# Mutating a minibinder against a Rhizobiaceae polyketide cyclase

The target is a polyketide cyclase from Rhizobiaceae.

Target sequence: MTAKYQLQIVREFDVAAEKLFKVWTTPERYGEWFCPLPWKVTEARMDLRAGGSSMIVMEGPNGERFENPGIYLEVIPNKKLVFTDAYTSAWVPSEKPFMTGIIEFEDLGNGRSRYTATALHWSEEDMETHKQMGFEEGWGVVAGQMADIAKTF

Starting binder: RLEELIRELERLIRELEELIREFQSVVESNDVNKPELFFVKELFAKEFAHLFRDIKRVIKEIEEALQ

A model of the two together, with the target as the first chain:
Amino acid sequence: MTAKYQLQIVREFDVAAEKLFKVWTTPERYGEWFCPLPWKVTEARMDLRAGGSSMIVMEGPNGERFENPGIYLEVIPNKKLVFTDAYTSAWVPSEKPFMTGIIEFEDLGNGRSRYTATALHWSEEDMETHKQMGFEEGWGVVAGQMADIAKTF
Amino acid sequence: RLEELIRELERLIRELEELIREFQSVVESNDVNKPELFFVKELFAKEFAHLFRDIKRVIKEIEEALQ
């Protein structure tokens, strides 16, 4: 697959790939890693199958509220998640698509893993906005928090 | 038609002003170099991207209406 408008981070962690996948697929623990304090996850629901819907709601300390509905396009246990905000449920188009996310978990052996997180965009402008607003740093911070939680599984 | 487009642009500019105020409020309450700030900037990326796209669309439609 060759995508014109993508952003990506790659990290290696001293934790098994299946534990990283478990963090991404355990909705009741999203508040521990998905956003930094003082932001909160106030709702996390996911139907982990192709076409299954997801909803994650984040709220900030000053009453900010971000709803993130979407669907999964691909779920491969312990290896891959693909999700998009182009649909709010299968197959209801969203008003404001922004990206498709691809999360890949690779077993490196000896309790180590490679984590690749990719965001695909529909336009150069959206990709540049995402990049300028801190994609690499933000997704990197969240990946570190994810890995810390994964070590507790 | 031109009048409708100008009214829509004015509405979008007001939305942009409000989004900027909300963003500034969050940024000013946080240290620029802290991990929290990168997360906050990431959250606003989608909202800014959508609004910029709408503004560009309306400006293009106004340019076409003036030809």

All structures and binding effects here come from computation, and none has been measured.

## Helix 2 and the target's helical surface

The first mutant is P35E, in the binder's second helix, where Pro35 rests against the target's Val141. With P35E, the predicted affinity rises, and this mutant becomes the parent. Glu35 still touches Val141, while the binder's Asn30 now packs against target Pro61 and hydrogen-bonds to Asn62. A backbone hydrogen bond from binder Glu42 to target Met133 drops out. Replacing the rigid proline may let the neighboring loop settle differently.

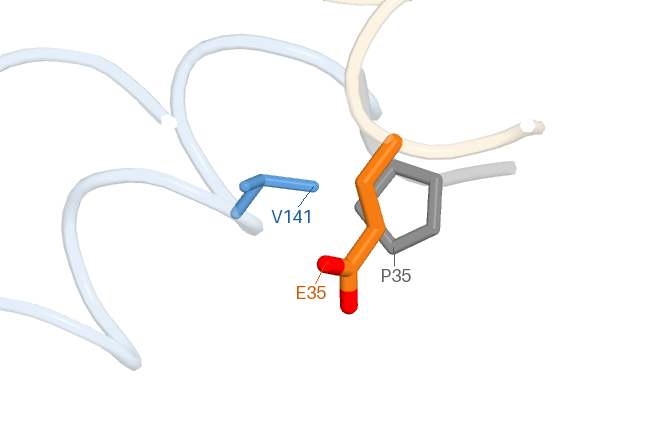
P35E beside the target's Val141, with the old side chain gray, the new one orange and the target blue. Dashes in these pictures mark polar contacts in a single prediction; only those that persist from model to model count as bonds in the text.

Next come K41W and H50E together. The binder's Lys41 lies on target Met133, and its His50 packs on target Lys96 and hydrogen-bonds to that residue's backbone. In simulations of the complex, this mutant is predicted to bind about as favorably as the parent, which stays. Trp41 keeps the Met133 contact and adds a hydrogen bond to the backbone of target Gln132, while Glu50 still touches Lys96 but loses its hydrogen bond. The gain and loss may cancel, or both may be minor.

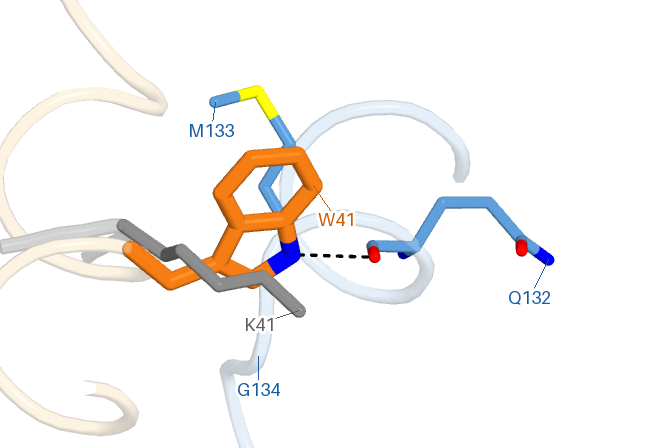
K41W with the target's Gln132, Met133 and Gly134.

K56E reverses the charge of binder Lys56, which sits against target Glu125. As a result of K56E, predicted affinity holds, and the parent is unchanged. Glu56 hardly reaches Glu125. Two acids would normally repel, so there is probably room here to turn toward solvent.

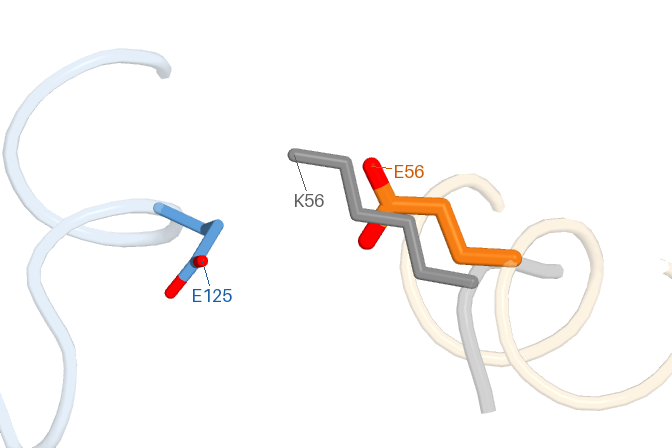
K56E beside the target's Glu125.

E42V replaces binder Glu42, which packs against and hydrogen-bonds to the target's His130 and Trp139. Compared with the parent, the mutant is predicted to be far worse and is dropped. No reliable bound structure emerges. Valine is short and cannot accept hydrogen bonds from those ring NH groups, so it likely removes a polar anchor.

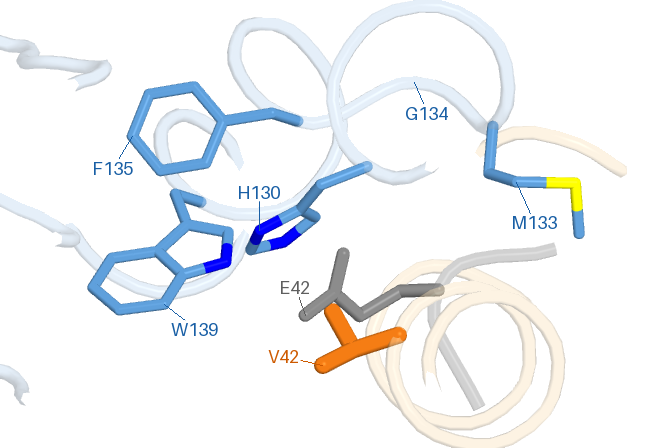
E42V among the target's His130, Met133, Gly134, Phe135 and Trp139.

One turn along the helix, A45P changes binder Ala45, which nestles against target His130 and Met133. With A45P, the predicted affinity falls sharply, so alanine stays. The model cannot place this binder with confidence. Proline lacks the backbone NH a helix needs, and its ring may also crowd a spot suited to a methyl group.

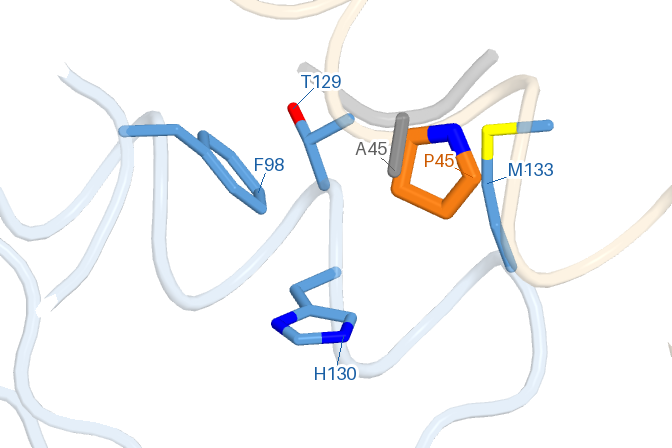
A45P with the target's Phe98, Thr129, His130 and Met133.

K56Y puts an aromatic ring in place of the binder lysine that touches target Glu125. In simulations, the K56Y mutant is expected to bind about as well as the parent and is not kept. Like glutamate, tyrosine only grazes Glu125, suggesting that the lysine's contact contributes little.

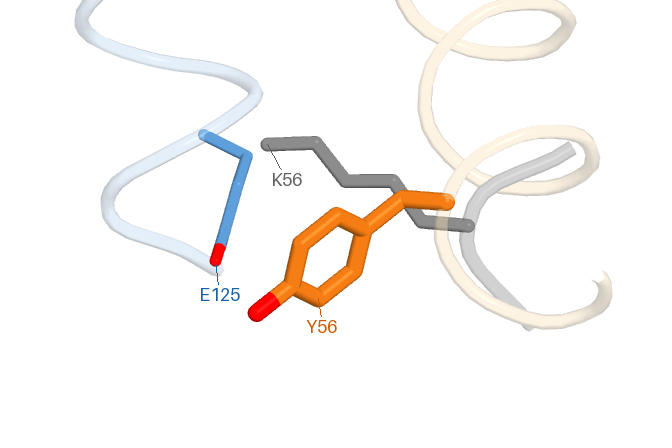
K56Y beside the target's Glu125.

## Around the target's Trp39 and Phe66

F38A and V40I arrive together. Binder Phe38 leans on target Glu137, and binder Val40 on target Trp39. As a result of the pair, predicted affinity increases, making this the new parent. Ala38 and Ile40 keep the same partners, though binder Asn30 leaves target Pro61. A large ring may be unnecessary beside an acidic residue, and isoleucine may cover the tryptophan better, but neither mutation can be credited alone.

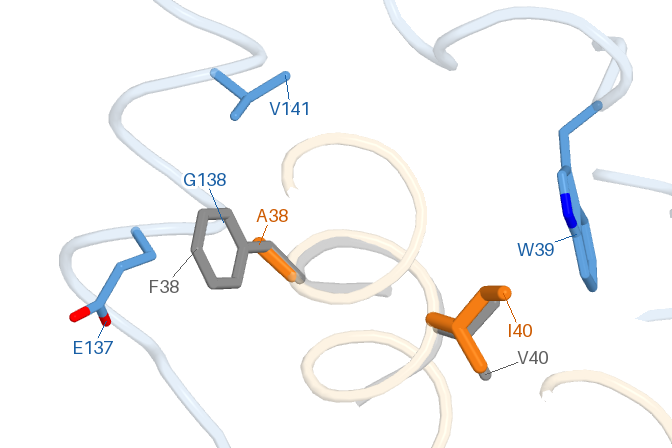
F38A and V40I with the target's Trp39, Glu137, Gly138 and Val141.

The next mutant combines E42I and L43N. Binder Glu42 hydrogen-bonds to target His130 and Trp139, while binder Leu43 fills a hydrophobic patch formed by target Trp39, Met58 and Phe66. The prediction is worse than for the parent, so both are discarded. Ile42 touches both rings without hydrogen-bonding to either. Asn43 keeps Phe66 and hydrogen-bonds to target Asn68, but gives up Trp39 and Met58. Either change could hurt, and the lost bonds at position 42 fit the E42V result.

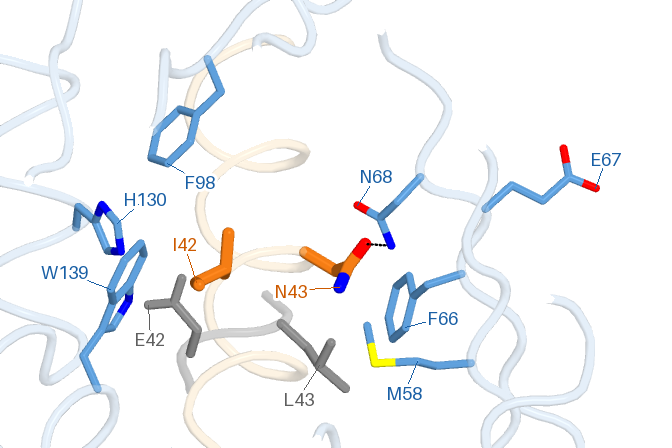
E42I and L43N with target residues including Met58, Phe66, Asn68, His130 and Trp139.

I40T and F44L alter binder Ile40, on target Trp39, and binder Phe44, on target Phe66. With both, the predicted affinity stays about where it was, and the parent stands. Thr40 hydrogen-bonds to Trp39, while Leu44 leaves Phe66 and merely brushes target Met133. Other contacts shuffle, with binder Phe39 reaching target Val142 and binder Val26 leaving target Glu64. The aromatic pairing at position 44 seems dispensable, at least alongside Thr40.

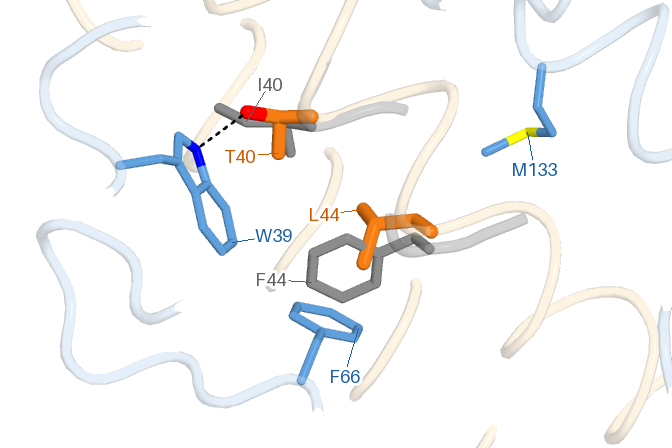
I40T and F44L with the target's Trp39, Phe66 and Met133.

## The middle and far end of helix 2

H50N is paired with K56R. Binder His50 hydrogen-bonds to the backbone of target Lys96 and Pro97, and binder Lys56 forms a salt bridge with target Glu125. In simulations, this mutant is predicted to bind more favorably than the parent, and it becomes the new parent. Asn50 packs on Lys96 without those hydrogen bonds, and binder Asp54 gains a salt bridge to Lys96. Arg56 touches Glu125 and pairs with target Asp126. Better charge pairing is a plausible reason, although the two mutations cannot be separated.

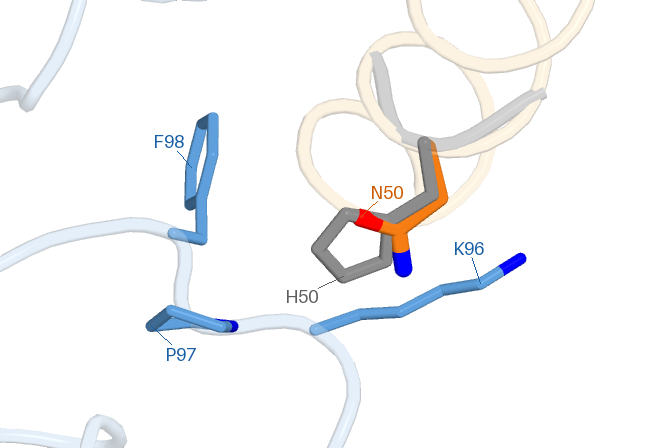
H50N with the target's Lys96, Pro97 and Phe98.

A45Y and F48E change binder Ala45, tucked against target Phe98, His130 and Met133, and binder Phe48, which also lies on Met133. As a result, predicted affinity decreases steeply, and neither is kept. There is no trustworthy structure to inspect. Tyrosine is probably too large for the alanine's space, consistent with A45P, but putting a charge against the methionine could also be costly.

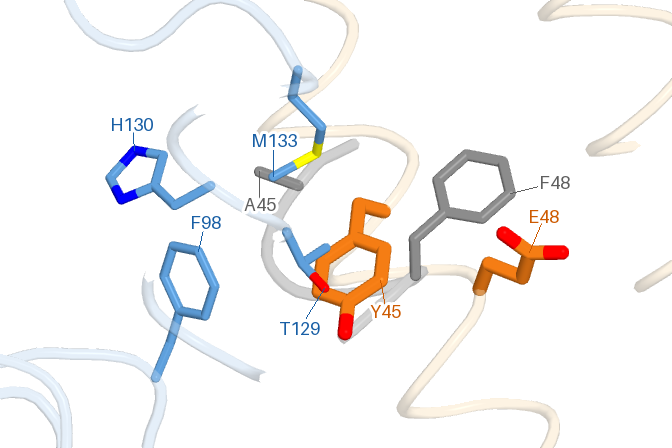
A45Y and F48E with the target's Phe98, Thr129, His130 and Met133.

E47P substitutes binder Glu47, which only skims target Phe66. The mutant is predicted to bind better than the parent and takes its place. Pro47 makes equally little contact. Elsewhere, binder Glu42 gains a contact with target Gly134, and binder Arg56 loses its salt bridge to Asp126, so that bridge appears optional. The contacts do not explain the gain, though proline might favor a useful bend in the helix here.

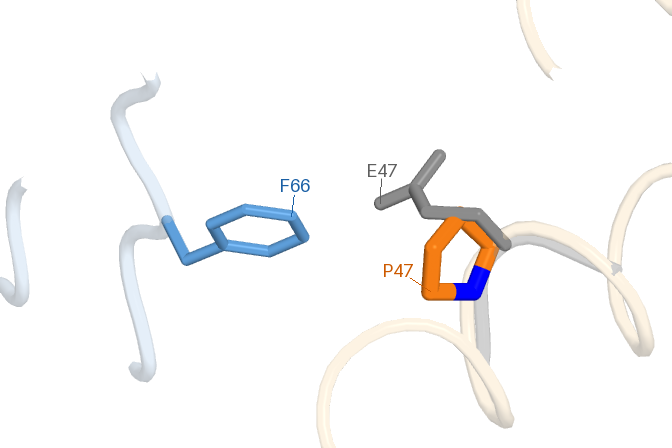
E47P near the target's Phe66.

F44I and R53I replace binder Phe44, on target Phe66, and binder Arg53, which forms a salt bridge with target Asp126. With these two, the predicted affinity falls a long way, and the parent stays. Ile44 touches Phe66 and target Met133, but Ile53 scarcely reaches Asp126. Since leucine was tolerated at position 44, the lost salt bridge is the likelier cause. Isoleucine's branching could still matter at 44, and neither mutation is tested alone.

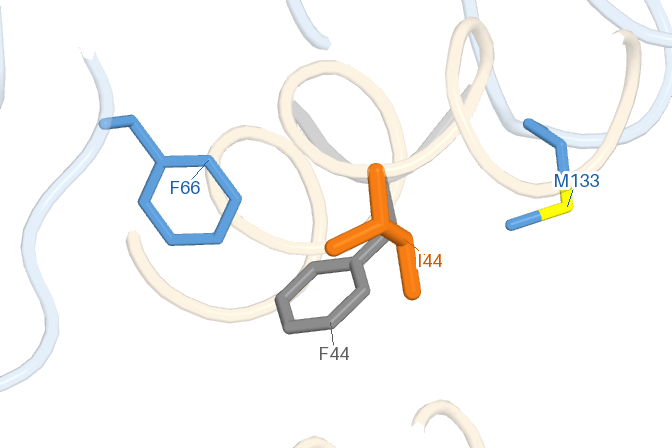
F44I with the target's Phe66 and Met133.

## The binder's loop and the rim of the interface

S29H and E36M change the binder's loop residue Ser29, hydrogen-bonded to target Asn62, and its Glu36, which rests on target Pro38. In simulations, the mutant is predicted to bind about as favorably as the parent and is not carried forward. His29 holds Asn62 through a backbone hydrogen bond, and Met36 shifts to target Pro36 and Trp39. Binder Asn30 also hydrogen-bonds to Trp39, while binder Ile40 loses contact with it. This looks like an even exchange around the tryptophan.

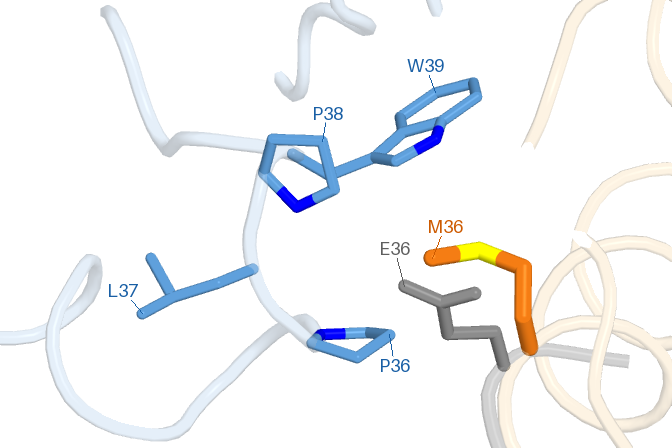
E36M with the target's Pro36, Leu37, Pro38 and Trp39.

N33G and E61R affect binder Asn33 in the loop and binder Glu61 late in helix 2, neither in lasting contact with the target. As a result of the pair, predicted affinity holds, so the parent remains. The new residues also stay clear of the target, which probably explains the lack of effect.

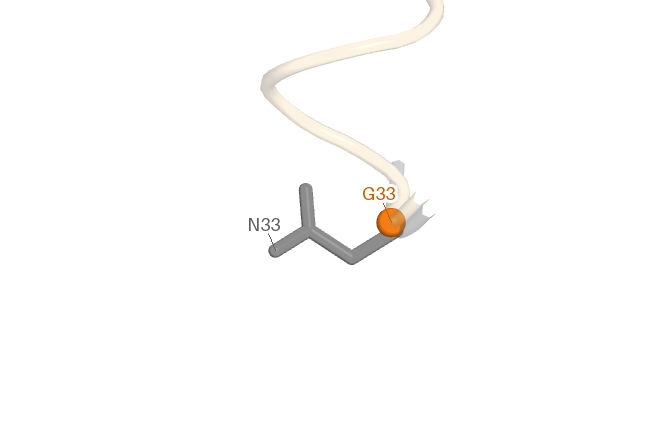
N33G, with no target residue close enough to draw.

Q24N is combined with N33G. Binder Gln24, in helix 1, has no persistent target partner, and neither does Asn33. The prediction is equivalent to the parent's, and neither mutation is kept. Both positions remain off the interface, and binder Glu42 loses its Gly134 contact at no evident cost.

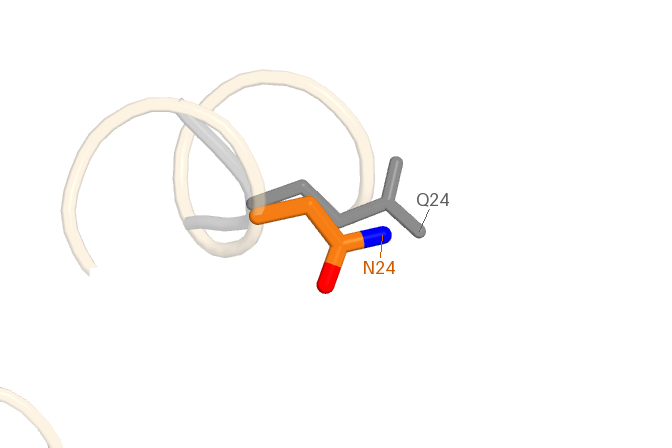
Q24N, with no target residue close enough to draw.

## What the target wants from a binder

The best design carries P35E, F38A, V40I, E47P, H50N and K56R. It is predicted to bind far better than the starting binder, with a confidently modelled interface.

Final binder: RLEELIRELERLIRELEELIREFQSVVESNDVNKEELAFIKELFAKPFANLFRDIRRVIKEIEEALQ

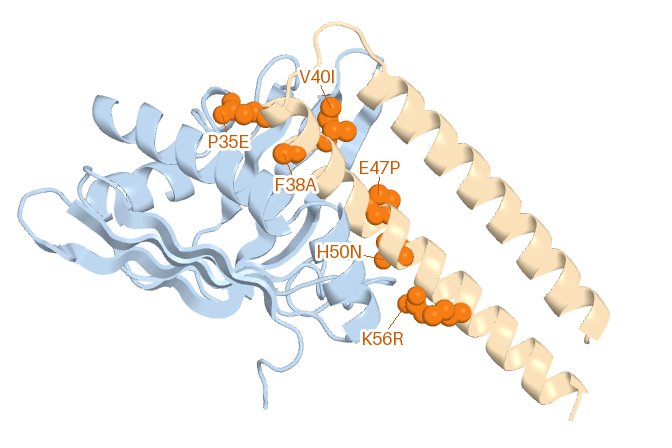
The final complex, with the target pale blue, the binder pale orange and the side chains changed from the start as orange spheres.

The predictions favor a binder that engages mainly through helix 2. The clearest preferences are glutamate at binder position 42, hydrogen-bonding to target His130 and Trp139, and a small, helix-friendly alanine at 45, against target Phe98, His130 and Met133. Hydrophobic Leu43 on the target's Trp39, Met58 and Phe66, Phe48 on its Met133, and Arg53 paired with its Asp126 also look worth keeping, though each is only changed alongside another residue. Binder Phe39 in the hydrophobic patch and Lys46, paired with target Asp85, persist in the models but are untested.

Around that core, the predictions favor Glu35 and Pro47 individually, Ala38 with Ile40, and Asn50 with Arg56. Binder position 56 tolerates varied chemistry, and the changes at 24, 33 and 61 make little difference. The predictions argue against nonpolar residues at 42, proline or bulk at 45 and, less certainly, polar residues at 43 or 48 and loss of the positive charge at 53.